The target is a RiboL-PSP-HEPN domain-containing protein from Nostocales, possibly just one domain of it.

Target sequence: MNQSILAHRQKIDNLFKKFASFTEPEIQSEWSKYLCILISGFIEESLRVLLEKYCENKASPNIQKFVTKQIQDITNCKTSRITEILGKFSPIWESEFTNKIQAESKIVDEIKNSIDSVVINRHKIAHGKSVGMSYNNVSTWYKNVKKAVEILEEIIK

Starting design, a 91-residue minibinder: MRELILRTFSTVREEFSDVIEELAEAFEEYLRDKGIDSELVEMFREMVFNTDEEKADKMLEVFEKQGISAIAFLSMFIAFAAIFEYYYRNR

The site is mostly helical. The binder's helix 1 lies along target L15, K18, F22, E24, I27, W31 and Y34, while helix 5 runs from target E26 across I27, E30, W31 and Y34 to I37, R122, I125 and A126. All structures here, and every gain, loss or tie, are computed estimates rather than measurements.

## Variant 1: positions 16 and 74

F16->L + L74->W is predicted to be severely damaging. Binder F16 originally rests against target W31 and Y34, and binder L74 only grazes target I27. The variant cannot be placed reliably, perhaps because aromatic packing is lost, tryptophan crowds the interface, or both.

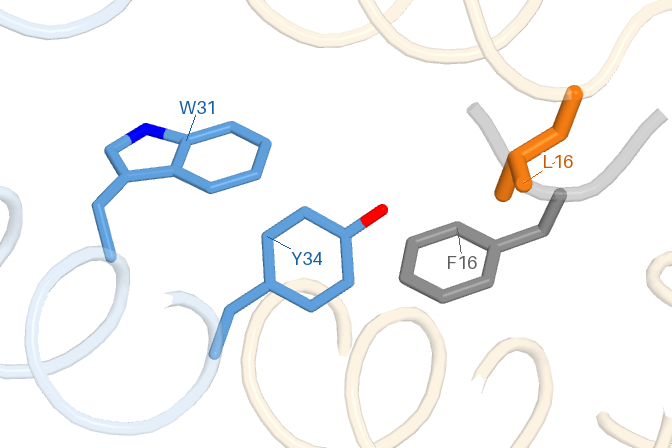
F16->L beside target W31 and Y34, with the old side chain gray, the new one orange and target residues blue. The close-ups each come from a single predicted structure, whose polar contacts are dashed; a bond that most other predictions lack is treated as absent in the text.

## Variant 2: position 71

With I71->R, predicted binding is weaker. Isoleucine packs against target E26, whereas arginine merely brushes target E24, E26 and I27. Despite the nearby acids, no salt bridge appears, so the replacement seems to give up packing for little return.

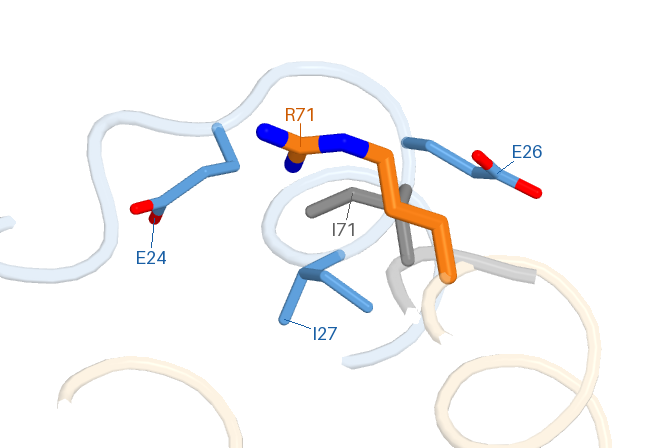
I71->R with target E24, E26 and I27.

## Variant 3: position 86

Y86->F is predicted to be tolerated, without displacing the starting design. The ring still meets target I37 and R122, but loses its hydrogen bond to R122 and its contact with A126. Binder E85 also loses its hydrogen bond to target Y34. The ring apparently matters more than the hydroxyl.

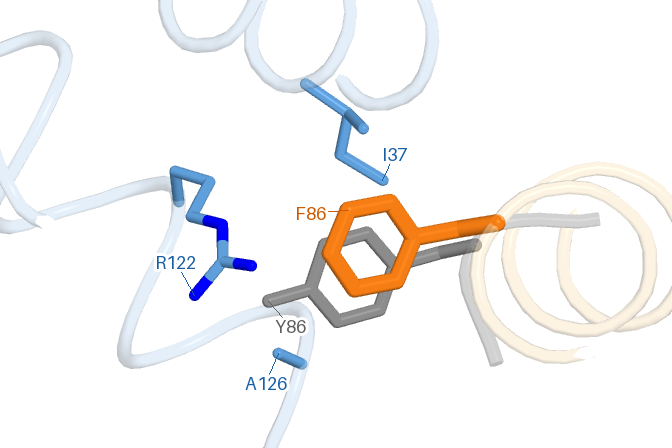
Y86->F with target I37, R122 and A126.

## Variant 4: positions 7 and 11

R7->K + T11->Q leaves predicted binding about level and is not carried forward. Lysine keeps arginine's contact with target F22 and adds hydrogen bonds to target S21 and its backbone. Glutamine retains target F22 and W31 and also reaches F19. The extra contacts bring no evident net benefit.

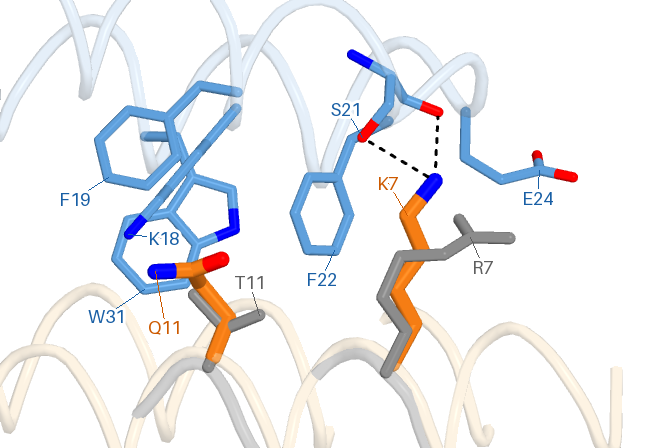
R7->K + T11->Q with target K18, F19, S21, F22, E24 and W31.

## Variant 5: positions 4 and 7

L4->P + R7->K gives a poorer predicted binder. Leucine spans target F22, E24 and I27, but proline keeps only E24. Lysine bonds to the backbone of target S21, and binder L74 now packs against target I27. Since the lysine also appears in the neutral variant 4, helix-disrupting proline is the likelier culprit.

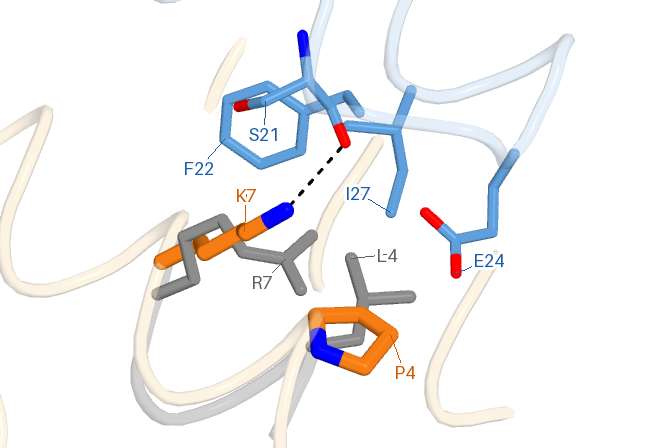
L4->P + R7->K with target S21, F22, E24 and I27.

## Variant 6: positions 78 and 87

The modelled interface deteriorates sharply with I78->L + Y87->D. Binder I78 normally sits among target I27, E30 and W31, while binder Y87 lies against target A126 and hydrogen-bonds to its backbone. No dependable arrangement emerges. Either the altered branching or the exchange of a ring for a short acid could be responsible.

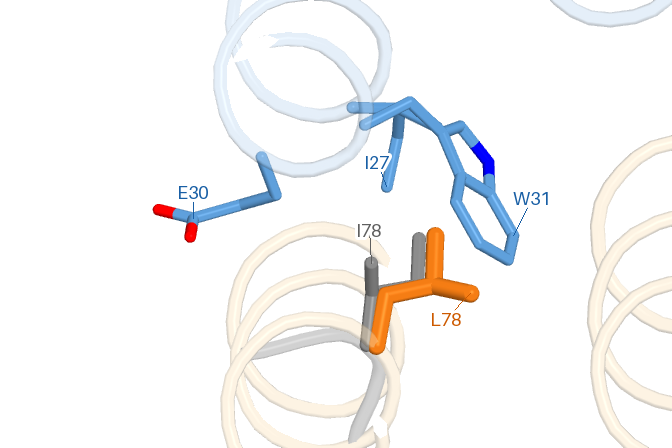
I78->L, laid onto the earlier design's pose, with target I27, E30 and W31.

## Variant 7: positions 11 and 86

T11->L + Y86->W is expected to hurt. Leucine adds target F19 to threonine's contacts with F22 and W31, and binder E15 gains a salt bridge to target K11. Tryptophan, however, only skims target I37 and R122, losing tyrosine's packing and hydrogen bond. The larger ring may fit poorly, though its effect is not isolated.

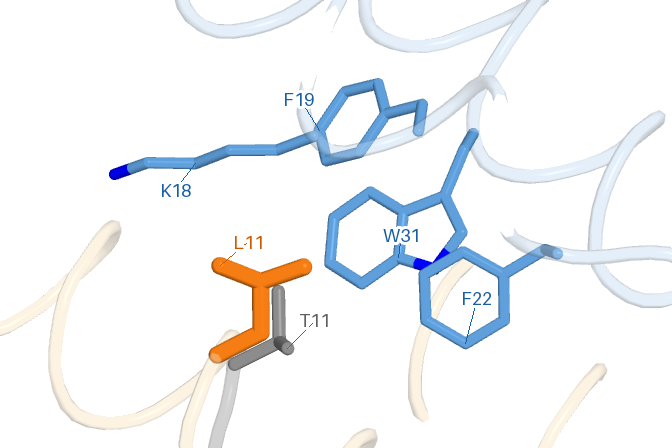
T11->L with target K18, F19, F22 and W31.

## Variant 8: positions 4 and 16

Predicted binding is much weaker for L4->F + F16->I. The pair puts a bulky ring where leucine meets target F22, E24 and I27, and removes one beside target W31 and Y34. The complex is too uncertain to read new contacts from, but staying hydrophobic evidently does not suffice.

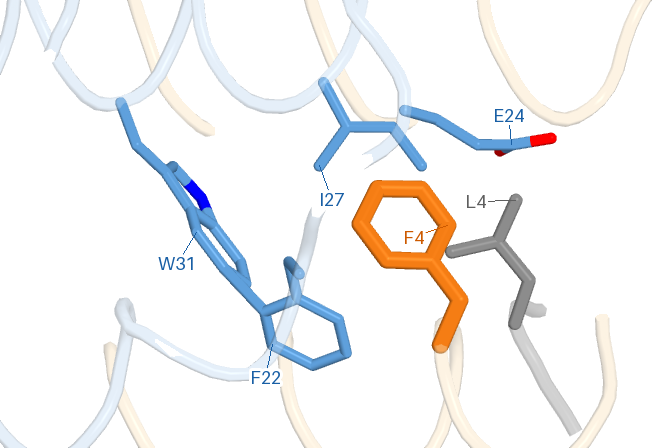
L4->F with target F22, E24, I27 and W31.

## Variant 9: positions 71 and 83

I71->W + I83->V makes a far poorer predicted binder. Tryptophan trades target E26 for E24 and I27, valine preserves the contact with target I125, and binder S75 settles against target E30. These contacts do not explain so large a drop.

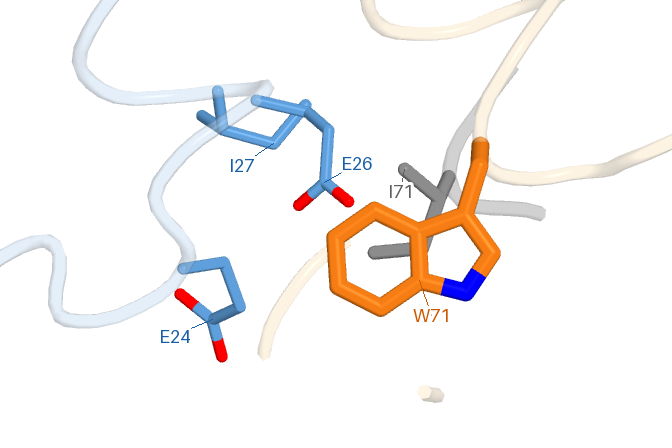
I71->W with target E24, E26 and I27.

## Variant 10: position 75

S75->A is predicted to be advantageous and becomes the best design so far. Both side chains make only glancing contact with target E26, I27 and E30, so no new interaction accounts for the gain. Alanine favors helices more than serine does and may steady helix 5.

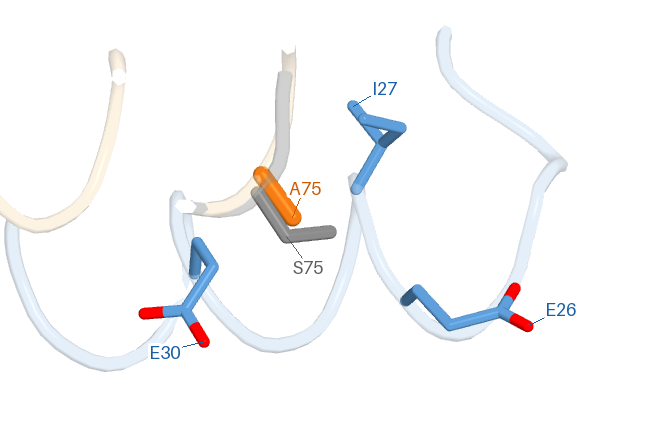
S75->A with target E26, I27 and E30.

## Variant 11: positions 4 and 14

L4->I + E14->M is expected to hurt badly. Isoleucine keeps target E24 but lets go of F22 and I27, and uncharged methionine cannot maintain the salt bridge to target K18. Binder I71 picks up target E24, while binder Y87 stops packing against target A126. Both the lost hydrophobic cover and the lost charge pairing plausibly contribute.

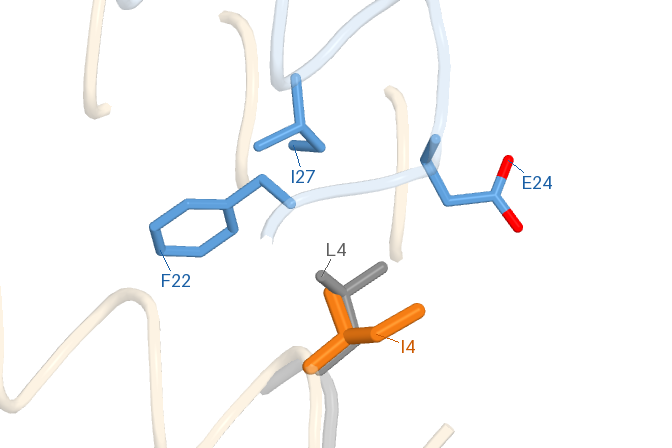
L4->I with target F22, E24 and I27.

## Variant 12: position 78

On its own, I78->E is predicted to be highly damaging, and it yields no trustworthy complex. Glutamate would probably bury a charge against target I27 and W31, right beside the like-charged E30, where isoleucine provides nonpolar packing.

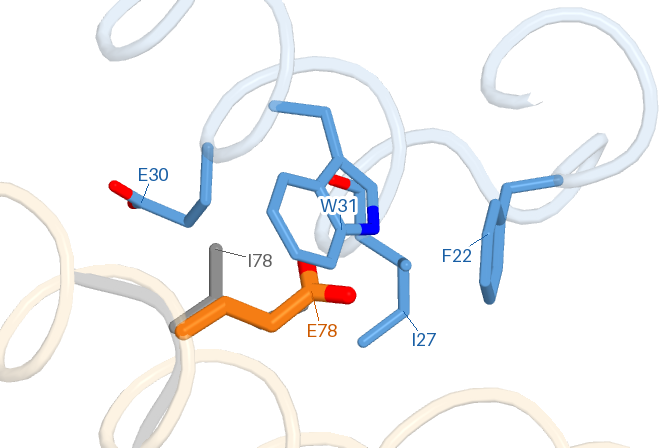
I78->E, laid onto the earlier design's pose, with target F22, I27, E30 and W31.

## Variant 13: positions 7 and 86

With R7->K + Y86->Q, the modelled interface deteriorates. Lysine again hydrogen-bonds to target S21 and touches F22. Glutamine contacts target I37 instead of R122 and A126, and neighboring binder Y87 loses both its packing and its hydrogen bond at A126. A ring at 86 may help hold this end of the helix in place.

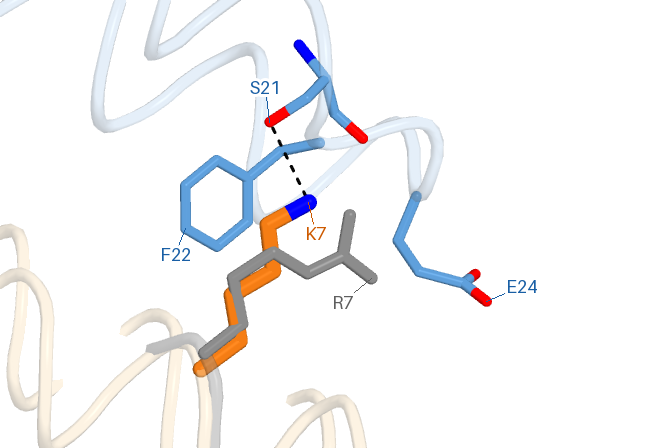
R7->K with target S21, F22 and E24.

## Variant 14: positions 75 and 82

Predicted binding weakens with A75->Y + A82->I. Tyrosine makes fuller contact with target E26 and E30, and isoleucine meets target Y34 as alanine does. Yet binder Y86 loses its packing against target R122, and binder Y87 against A126. The added bulk may lever helix 5 away.

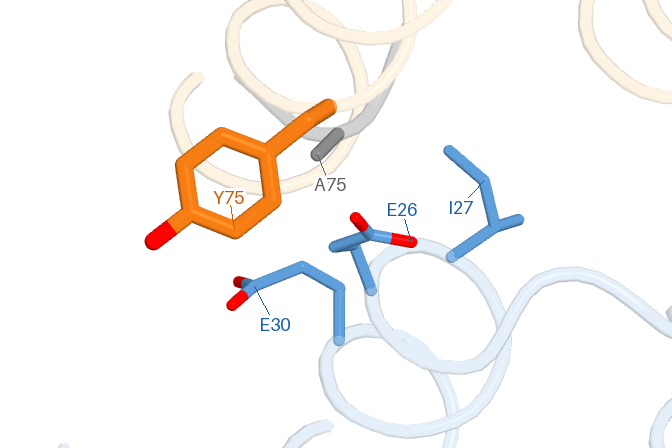
A75->Y with target E26, I27 and E30.

## Variant 15: positions 8 and 51

The modelled interface improves with T8->V + T51->P, and both join A75 in the best design so far. Threonine lightly touches target F22, and the similarly shaped but nonpolar valine also grazes I27. Binder position 51 lies in a loop, with no consistent target contact before or after. Valine may suit the hydrophobic patch, or proline may stiffen the loop, but their effects cannot be separated.

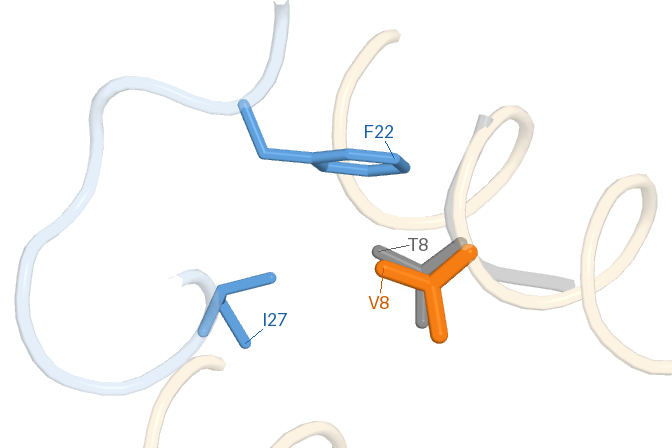
T8->V with target F22 and I27.

## Variant 16: positions 4 and 78

L4->A + I78->N is a much poorer predicted binder, with no reliable placement on the target. Alanine is probably too short to cover target F22 and I27 as leucine does, while asparagine brings a polar amide to isoleucine's place beside target I27 and W31.

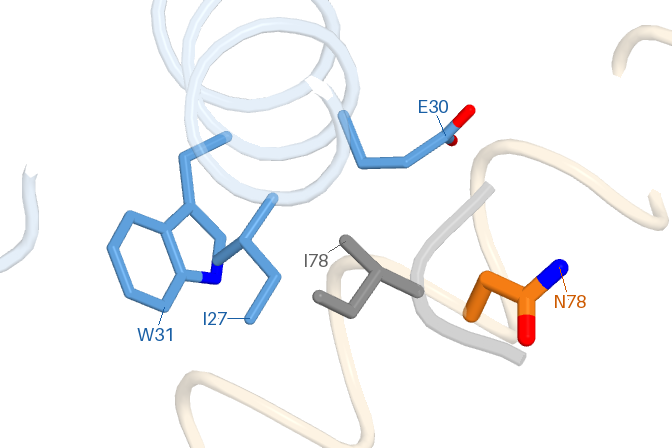
I78->N with target I27, E30 and W31.

## Variant 17: position 15

E15->W weakens predicted binding greatly. In the best design so far, this glutamate rests against target L15 and forms a salt bridge with target K18. The variant's position is unresolved, so the cause could be the missing charge, tryptophan's bulk, or both.

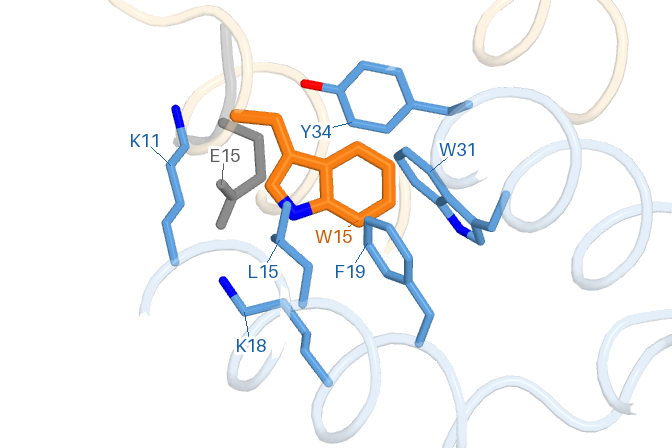
E15->W, laid onto the earlier design's pose, with target K11, L15, K18, F19, W31 and Y34.

## Variant 18: position 78

I78->M is predicted to be strongly damaging, leaving no credible bound arrangement. Methionine is hydrophobic but unbranched and flexible. Together with the other replacements here, this suggests that the space among target I27, E30 and W31 calls for isoleucine's particular shape.

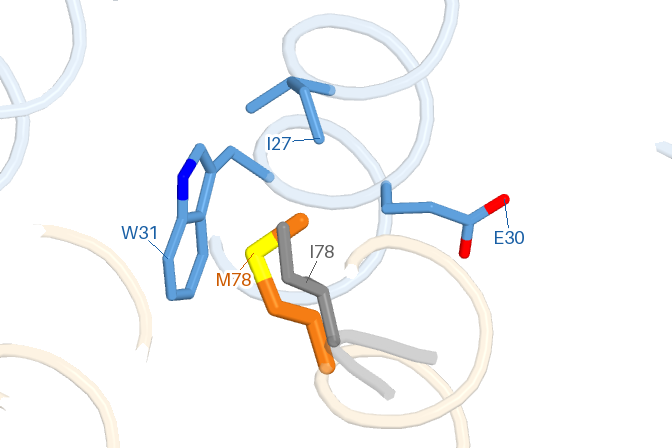
I78->M with target I27, E30 and W31.

## What the target wants

The overall best is variant 15, carrying T8->V + T51->P + S75->A. It is a far better predicted binder than the start, with a confidently modelled interface.

Final design: MRELILRVFSTVREEFSDVIEELAEAFEEYLRDKGIDSELVEMFREMVFNPDEEKADKMLEVFEKQGISAIAFLAMFIAFAAIFEYYYRNR

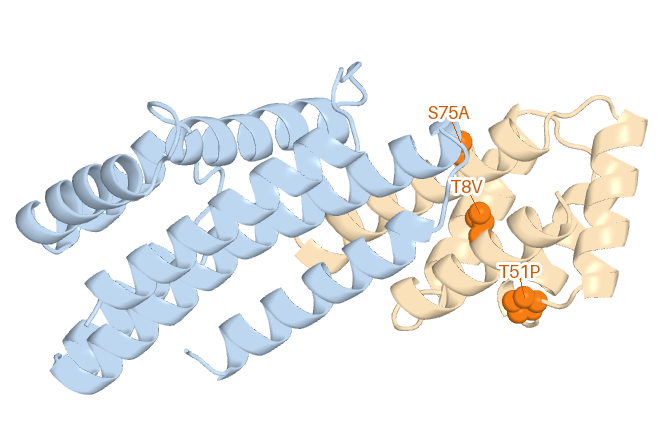
The final complex, with the target pale blue, the binder pale orange and side chains that differ from the start as orange spheres.

The predictions favor a closely fitted hydrophobic center over target F22, I27, W31 and Y34. The clearest preference is isoleucine at binder position 78. Binder L4 and F16 also look worth keeping, although they are only replaced alongside other changes.

Around that center, the models favor binder glutamates at 14 and 15 facing target K18, and isoleucine at 71 against target E26. Tyrosine or phenylalanine suits binder position 86 near target I37 and R122, with binder Y87 against target A126. Binder positions 7 and 11 appear more forgiving.

The predicted gains come from modest replacements with little or no direct contact: alanine at 75, and valine at 8 together with proline at 51. The predictions argue against charge at 78, added bulk along helix 5, and assuming that one hydrophobic side chain can stand in for another.